# Mutating an antibody Fv against a BlaI/MecI/CopY family regulator

The target, a BlaI/MecI/CopY family transcriptional regulator from the Bacillus cereus group: MGNKQTKLTEREHKVLSFISYGKENAITVKDIIAVIGGTDEEIRAIVRRLIEKHGYLVGSSNRIGRSGYYRPETNEEKAEAVSKLEKRAAEILKRANIMRNLPL

The starting Fv: VH: QVQLVQSGAEVKKPGSSVKVSCKASGYTFTDHDMHWVRQAPGQGLEWIGVILLEYGNEAYNQKFKGRATITADKSTSTAYMELSSLRSEDTAVYYCARPAKRGRLRLLYLDVWGQGTLVTVSS VL: QIQLTQSPSSLSASVGDRVTITCSASSSVNYIYWYQQKPGKAPKAWIYKTSNLESGVPSRFSGSGSGTDYTLTISSLQPEDFATYYCQQAAGPIFTFGGGTKVEIK

Predicted complex (target, then binder):
Amino acid sequence: MGNKQTKLTEREHKVLSFISYGKENAITVKDIIAVIGGTDEEIRAIVRRLIEKHGYLVGSSNRIGRSGYYRPETNEEKAEAVSKLEKRAAEILKRANIMRNLPL
Amino acid sequence: QVQLVQSGAEVKKPGSSVKVSCKASGYTFTDHDMHWVRQAPGQGLEWIGVILLEYGNEAYNQKFKGRATITADKSTSTAYMELSSLRSEDTAVYYCARPAKRGRLRLLYLDVWGQGTLVTVSS
Amino acid sequence: QIQLTQSPSSLSASVGDRVTITCSASSSVNYIYWYQQKPGKAPKAWIYKTSNLESGVPSRFSGSGSGTDYTLTISSLQPEDFATYYCQQAAGPIFTFGGGTKVEIK
Repeated sequence: MGNKQTKLTEREHKVLSFISYGKENAITVKDIIAVIGGTDEEIRAIVRRLIEKHGYLVGSSNRIGRSGYYRPETNEEKAEAVSKLEKRAAEILKRANIMRNLPL
Repeated sequence: QVQLVQSGAEVKKPGSSVKVSCKASGYTFTDHDMHWVRQAPGQGLEWIGVILLEYGNEAYNQKFKGRATITADKSTSTAYMELSSLRSEDTAVYYCARPAKRGRLRLLYLDVWGQGTLVTVSS
Repeated sequence: QIQLTQSPSSLSASVGDRVTITCSASSSVNYIYWYQQKPGKAPKAWIYKTSNLESGVPSRFSGSGSGTDYTLTISSLQPEDFATYYCQQAAGPIFTFGGGTKVEIK
């Protein structure tokens, strides 16, 4: 998966433009939908493509009053965003390993 | 010195359009977003929309979607707001304003305002 | 879209009074920003990120709050403080203003 920025669709470009730098500037999916329409699933899929296909760094915040997507501005914010994803992946793998050993 | 200078007052008939200009100076025009805010006589501030000059993209208050158009001319460092299908309730002072910024971090408040443009809609 | 409700819409107070203005959001917001506006003038940024005073704002002003409920307080009202105060929130580049609170001399 490359980190090189590639050509965005019009809708991908519009979503990216609303995702501001800085965790304090996080924007919710609901607020993005209020402006450009669409569904929660579509907006989240666009954000995944911004990261995975187009190489944009996008973090998520779920602190009370600070929910949403943002673009990390500092190495600290980047590390935090990456760590959050790594922690969720570890939780998922832990659950899968437990399930593997449970009886029918 | 950072400055936003707006076009002069306008008197318009219902059903027509108005286009207000906002000339920026004293900073790199494309480094900041440009917002438009209006204020009807005796009323509060109402956000119209923004142009994201770095991206060349806009967002609008749903109330004005379909009637408001925000554009910019980068060569003259001038932003524009056009409001169509004018009604008497569109009588207001229209402001351009830019948000504060620290590096690439957009601060989420308006630190420099234009002087305002009175638009009067009457028959 | 988030609605900001300011309370009261106007108030009359005397010099020296403690004044408190509220700003309530329809759902949780990250920060509230405050502006002061005097008649015939553009608004001025006054308090940013809920509690931080802009340069030149007197220390008698303070801001506080979290979640949906925020306040601006003037500890001892002065003649130059008679103005209209607006709260504002942002969702990325998308802004919303409160309806304003006019502070008048009694």

The site includes helical target residues His13, Ser17, Phe18 and Val35, along with loop residues such as Tyr21, Glu24, Asn25, Arg66 and Glu73. Binder residues are marked VH or VL, and numbering runs sequentially along each chain rather than following an antibody scheme.

All structures and outcomes here are computed predictions, not measurements. Each mutant is compared with its parent, the best design up to that point.

## VL p.Ser28Asn

Q: How does VL p.Ser28Asn affect this binder compared with the parent?

A: It probably matches the parent, which stays. In CDR-L1, VL Ser28 grazes target Ile64 and Gly65, whereas the asparagine makes a backbone hydrogen bond to target Arg66. The added bond brings no evident advantage.

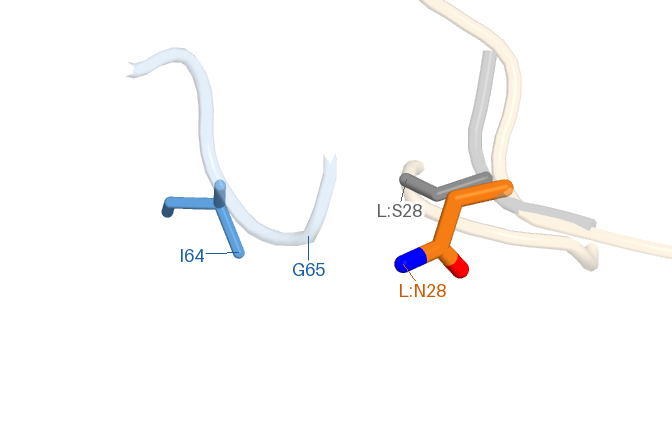
VL p.Ser28Asn, with the old side chain gray, the new one orange, and target Ile64 and Gly65 blue. Throughout, dashed lines are the polar contacts of just the one model drawn; the text follows the consensus of the predictions, so the two can differ.

## VH p.Arg106His and VL p.Asn30Gln

Q: Is VH p.Arg106His with VL p.Asn30Gln an improvement or a regression?

A: A predicted regression. In the parent, the backbone of VH Arg106 in CDR-H3 hydrogen-bonds to target Asn25, and VL Asn30 rests against target Arg66. The mutant cannot be placed reliably on the target, and neither mutation can be singled out.

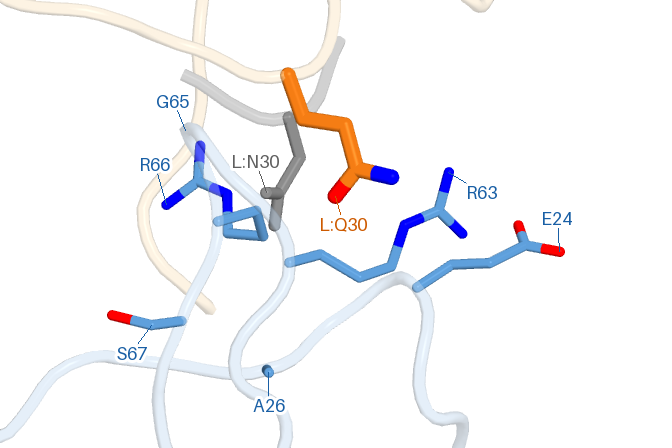
VL p.Asn30Gln near target Glu24, Gly65 and Arg66.

## VH p.Leu108Asp and VL p.Val29Tyr

Q: How does binding shift, if at all, with VH p.Leu108Asp and VL p.Val29Tyr?

A: Predicted binding shifts downward. VH Leu108 originally lies against target Asn25, while VL Val29 only brushes target Gly65. A charge at a packing position or extra bulk in CDR-L1 could be responsible, but the mutant's geometry is too uncertain to tell.

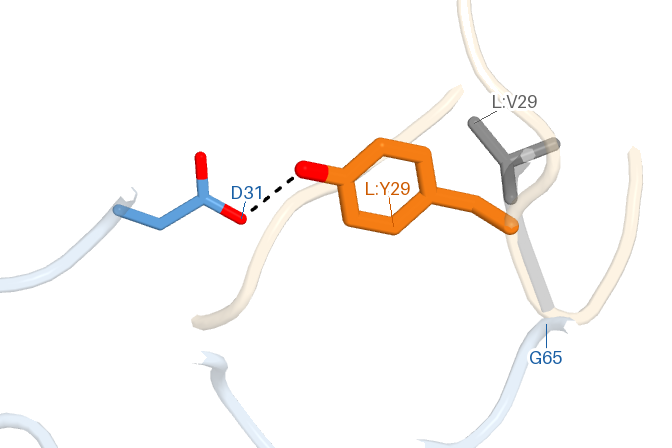
VL p.Val29Tyr with target Asp31 and Gly65.

## VH p.Asn57Ile and VL p.Asn30Ser

Q: If VH p.Asn57Ile and VL p.Asn30Ser are introduced, does binding go down?

A: Yes, it is predicted to drop sharply. VH Asn57 in CDR-H2 packs against target Ser17 and hydrogen-bonds to it, and VL Asn30 contacts target Arg66. No dependable complex emerges for the mutant. An isoleucine side chain cannot hydrogen-bond, which may matter, though the VL mutation could also contribute.

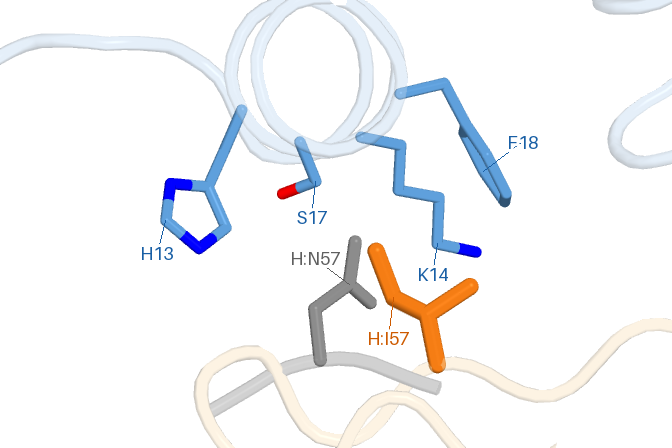
VH p.Asn57Ile beside target His13, Lys14, Ser17 and Phe18.

## VH p.Arg106Tyr and VL p.Lys49His

Q: How does the mutant with VH p.Arg106Tyr and VL p.Lys49His compare with the parent?

A: It probably underperforms. The parent has a backbone hydrogen bond from VH Arg106 to target Asn25 and a salt bridge from VL Lys49, in CDR-L2, to target Glu24. Histidine, being mostly neutral, would replace that lysine poorly, but two mutations and an unsettled binding mode leave the cause open.

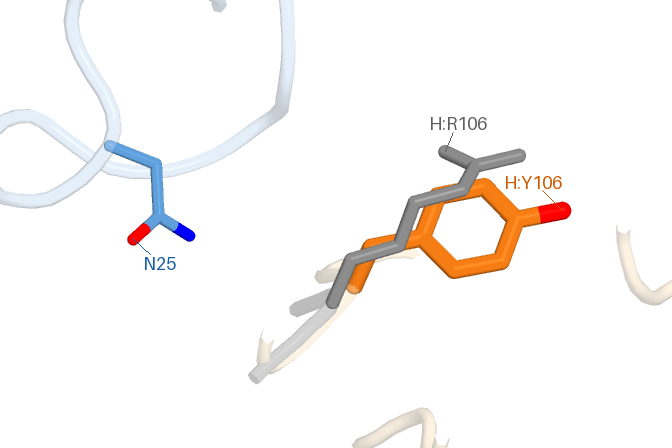
VH p.Arg106Tyr with target Asn25.

## VH p.Leu105His

Q: For binding, is VH p.Leu105His a step forward or back?

A: Neither; it is predicted to perform on par, and the parent stays. VH Leu105 in CDR-H3 leans on target Glu73. Histidine packs against target Glu24 and Glu73 and hydrogen-bonds to both, as well as to target Asn25. The cost of stripping water from these polar groups may offset the new bonds.

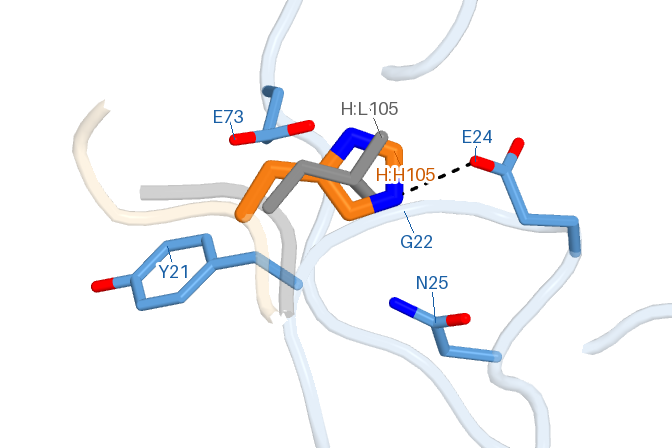
VH p.Leu105His among target Tyr21, Glu24, Asn25 and Glu73.

## VL p.Tyr31Phe

Q: Which way, if either, does VL p.Tyr31Phe move binding?

A: Computed binding hardly moves, so the mutation is not kept. Either ring at this CDR-L1 position sits against target Glu24, suggesting that the hydroxyl is dispensable. Elsewhere, VH Leu105 loses its packing with target Glu73.

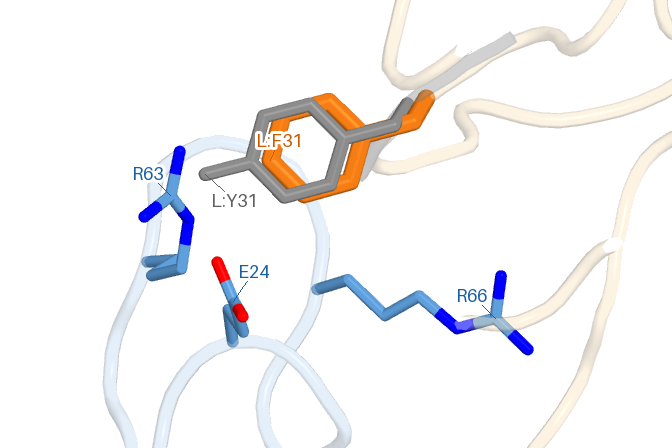
VL p.Tyr31Phe near target Glu24, Arg63 and Arg66.

## VH p.Asn57Thr

Q: Does binding fall with VH p.Asn57Thr?

A: No, it is predicted to rise, and this mutant becomes the parent. Threonine preserves the hydrogen bond and packing with target Ser17 and adds contact with target Lys14. A short side chain bearing both a hydroxyl and a methyl group appears to suit this helix face.

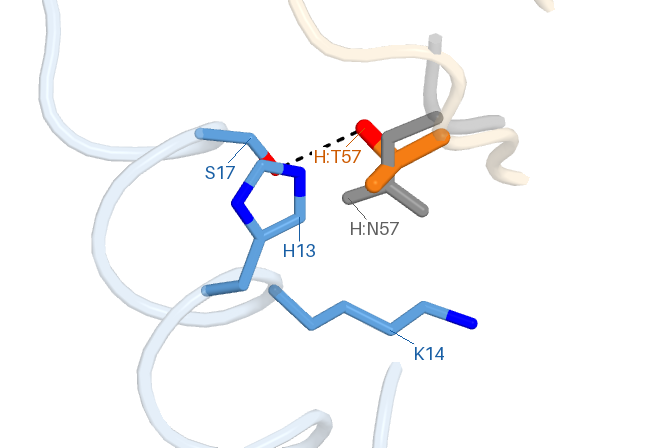
VH p.Asn57Thr beside target His13, Lys14 and Ser17.

## VH p.Leu105His and VL p.Tyr31Phe

Q: How do VH p.Leu105His and VL p.Tyr31Phe together affect the binder?

A: The mutant probably outperforms the parent, and both mutations are carried forward. VH Leu105 only skims the target loops in this parent. Histidine hydrogen-bonds to target Glu24, Asn25, Glu73 and the Tyr21 backbone, and packs against both glutamates. VL Phe31 maintains the ring contact with target Glu24.

A hydrogen-bond donor plausibly suits this acidic patch. However, each mutation alone is neutral in the starting design, so the gain may depend on their pairing or on VH Thr57.

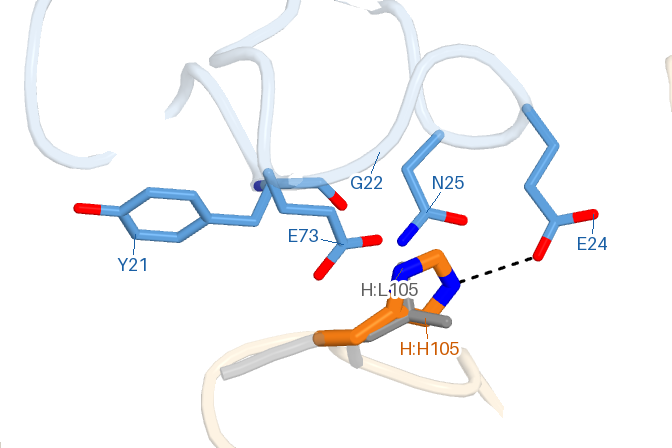
VH p.Leu105His with target Tyr21, Gly22, Glu24, Asn25 and Glu73.

## VH p.Arg104Leu and VH p.Arg106Glu

Q: Do VH p.Arg104Leu and VH p.Arg106Glu amount to an improvement or a regression?

A: A regression, by prediction. VH Leu104 still lies against target Tyr21 but lacks arginine's hydrogen bond to it. VH Glu106 retains the backbone bond to target Asn25 and loses a hydrogen bond to target Ser20. Either loss could matter, as could the drop in positive charge near the target's glutamates.

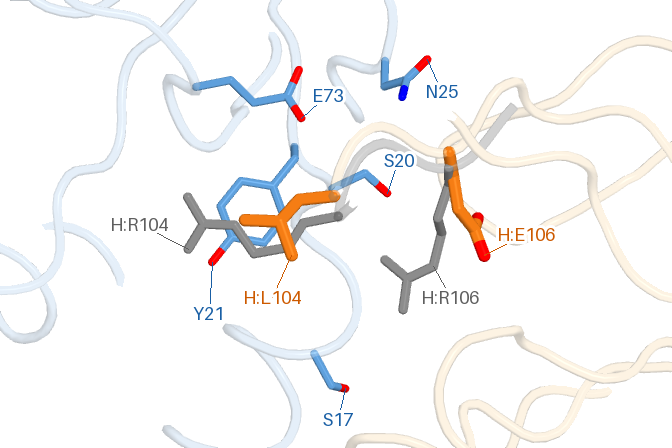
VH p.Arg104Leu and VH p.Arg106Glu near target Ser20, Tyr21, Asn25 and Glu73.

## VH p.His105Arg

Q: What shift in binding, if any, follows VH p.His105Arg?

A: Essentially none is predicted, so histidine stays. Arginine exchanges histidine's hydrogen-bond network for salt bridges to target Glu24 and Glu73. The patch seems to accept either kind of partner about equally.

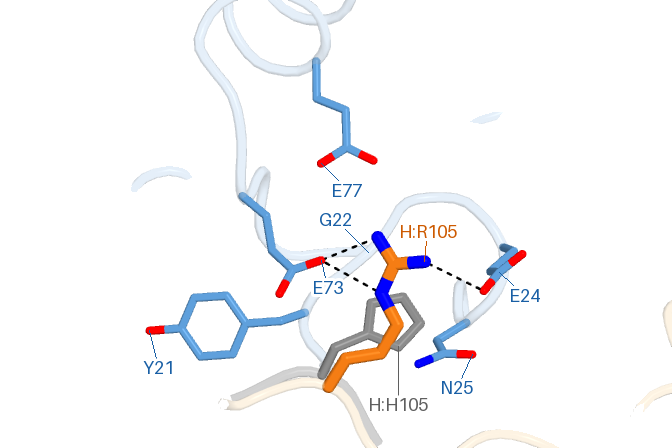
VH p.His105Arg among target Glu24, Asn25, Glu73 and Glu77.

## VH p.Thr57Ile

Q: Does introducing VH p.Thr57Ile lower binding?

A: Yes, predicted binding drops steeply. VH Thr57 touches and hydrogen-bonds to target Ser17, while the mutant has no trustworthy placement. Isoleucine is branched like threonine but has an ethyl group in place of the hydroxyl, so the likely cause is the missing bond, the added bulk or both.

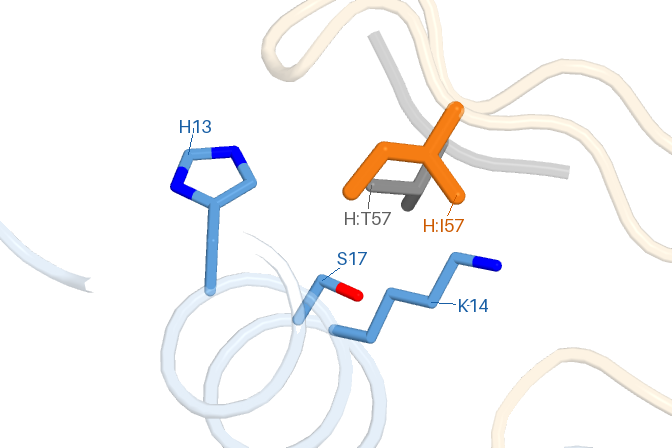
VH p.Thr57Ile beside target His13, Lys14 and Ser17.

## VH p.Thr57Ile and VL p.Ile94Pro

Q: How does VH p.Thr57Ile with VL p.Ile94Pro fare against the parent?

A: It probably underperforms by a wide margin. In the parent, VH Thr57 bonds to target Ser17 and VL Ile94 in CDR-L3 meets target Val35; how the mutant sits is uncertain. Since VH p.Thr57Ile alone produces a large predicted loss, this says little about the proline.

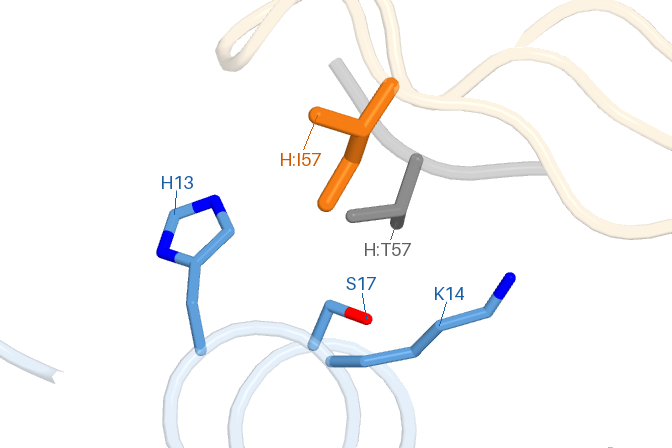
VH p.Thr57Ile, with the mutant superimposed on the parent's pose, near target His13, Lys14 and Ser17.

## VH p.His105Lys and VL p.Ser28His

Q: Is VH p.His105Lys with VL p.Ser28His a gain or a loss for binding?

A: Neither; it is expected to perform on par, and the parent remains. Lysine replaces histidine's hydrogen bonds with salt bridges to target Glu24 and Glu73 and also contacts target Tyr21. VL His28 packs against target Ile64 and Gly65, where serine lightly touches target Gly65 and Arg66. Both positions appear tolerant.

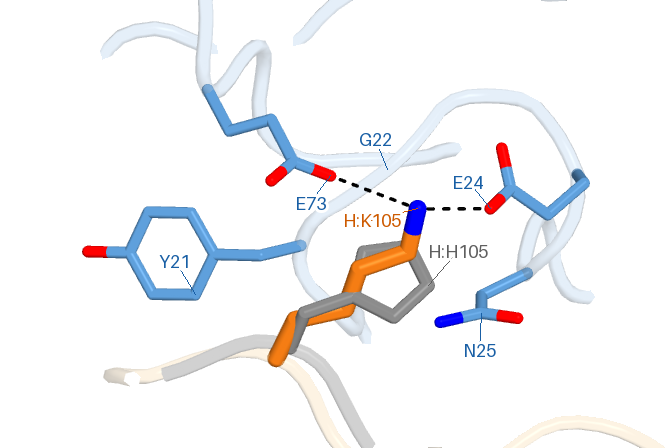
VH p.His105Lys with target Tyr21, Glu24, Asn25 and Glu73.

## VH p.Leu108Phe and VL p.Ile94Leu

Q: How does binding respond, if at all, to VH p.Leu108Phe and VL p.Ile94Leu?

A: Modelled binding shifts upward, and both mutations join the parent. The partners are unchanged, with VH Phe108 against target Asn25 and VL Leu94 against target Val35, which VH Ala59 now also reaches. The reshaped nonpolar side chains may fit more snugly, although their contributions cannot be separated.

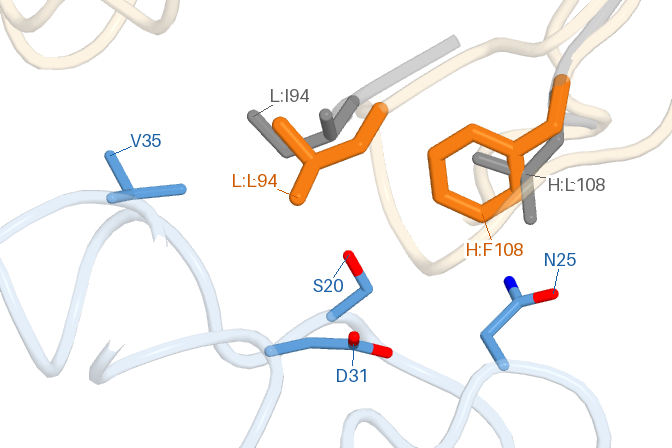
VL p.Ile94Leu and VH p.Leu108Phe with target Ser20, Asn25, Asp31 and Val35.

## VH p.Arg104Leu

Q: With VH p.Arg104Leu alone, does binding go down?

A: Yes, the predicted drop is large. Leucine keeps the packing against target Tyr21 but not the hydrogen bond, and VH Arg106 loses its backbone bond to target Asn25. VH Arg104 may therefore both grip the tyrosine and help position CDR-H3.

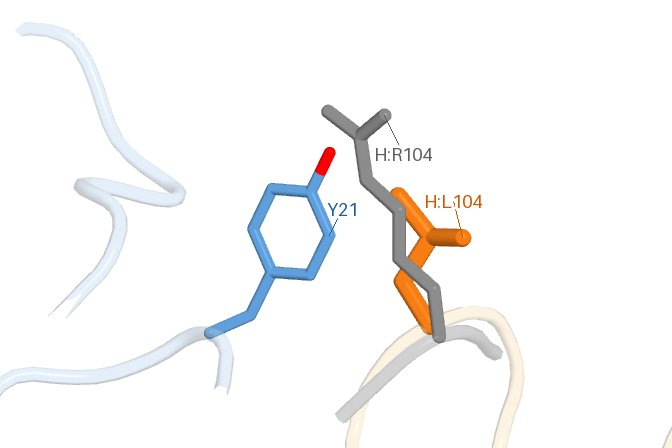
VH p.Arg104Leu beside target Tyr21.

## VH p.Ala59Ser and VH p.Arg104Lys

Q: What do VH p.Ala59Ser and VH p.Arg104Lys do relative to the parent?

A: The mutant probably falls far short of it. In CDR-H2, VH Ser59 keeps contact with target Phe18 but loses target Val35. VH Lys104 lies against target Tyr21 and Glu73 without arginine's hydrogen bond, and VL Asn30 loses its bond to the backbone of target Glu24. Positive charge alone may not replace the arginine, though the serine could share responsibility.

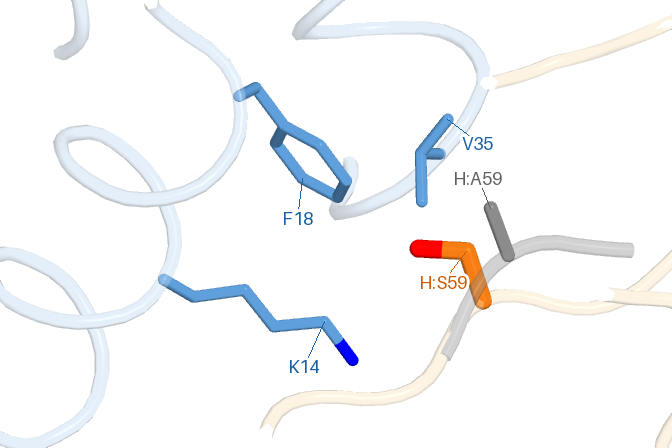
VH p.Ala59Ser near target Lys14, Phe18 and Val35.

## VH p.Pro99Leu

Q: Is VH p.Pro99Leu an improvement or a regression?

A: A predicted improvement, and it is kept. Neither residue, at the base of CDR-H3, touches the target consistently. Elsewhere, VH Arg106 gains a hydrogen bond to target Ser20, while VH Ala59 loses its packing with target Val35. Direct contacts do not explain the result; removing proline's backbone constraint may let the loop settle differently.

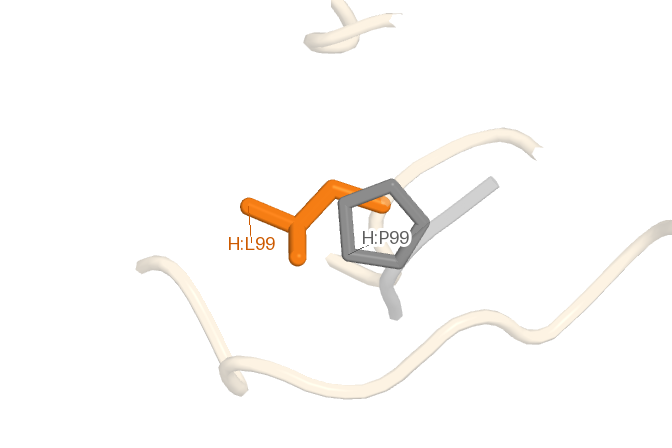
VH p.Pro99Leu, with no target residue near enough to be drawn.

## The resulting design

The best design overall: VH: QVQLVQSGAEVKKPGSSVKVSCKASGYTFTDHDMHWVRQAPGQGLEWIGVILLEYGTEAYNQKFKGRATITADKSTSTAYMELSSLRSEDTAVYYCARLAKRGRHRLFYLDVWGQGTLVTVSS VL: QIQLTQSPSSLSASVGDRVTITCSASSSVNFIYWYQQKPGKAPKAWIYKTSNLESGVPSRFSGSGSGTDYTLTISSLQPEDFATYYCQQAAGPLFTFGGGTKVEIK

It carries VH p.Asn57Thr, p.Pro99Leu, p.Leu105His and p.Leu108Phe, together with VL p.Tyr31Phe and p.Ile94Leu. It is predicted to be far better than the start, and its interface is modelled with confidence.

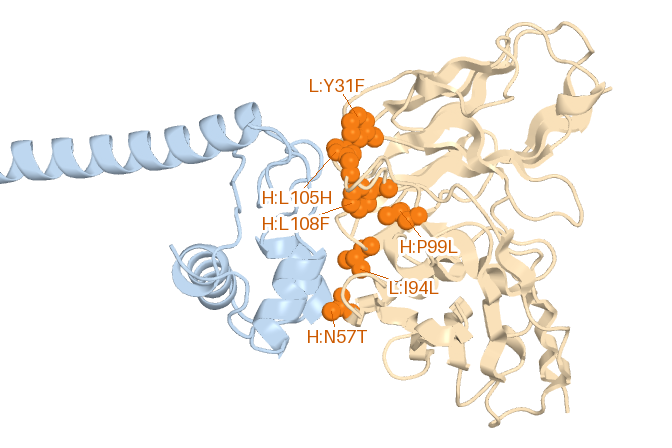
The whole final complex, with the target pale blue, the binder pale orange and side chains that differ from the start as orange spheres.

## What this target wants from a binder

Along the target's helices, the predictions favor a small hydrogen-bonding side chain facing Ser17, with VH Thr57 the best of those tried. Packing surrounds it: VH Leu52, VH Tyr55 and VL Pro93 cover target His13, Ser17 and Phe18, and aliphatic VL Leu94 meets target Val35.

At the target's loops, they favor VH Arg104 against Tyr21 and a donor or cation at VH 105 for target Glu24 and Glu73, where histidine, arginine and lysine appear comparable. VH Arg106 and aromatic VH Phe108 engage target Ser20 and Asn25, while VL Lys49 and a ring at VL 31 hold target Glu24. Leucine is preferred to proline at VH 99, apparently for indirect reasons.

The predictions argue most clearly against isoleucine at VH 57 and leucine at VH 104, each of which puts a hydrocarbon in place of a hydrogen-bonding side chain. Acidic residues at VH 106 or 108, lysine at VH 104, and replacements for VH Arg106, VL Asn30 or VL Lys49 also look unfavorable, though that evidence comes only from paired mutations.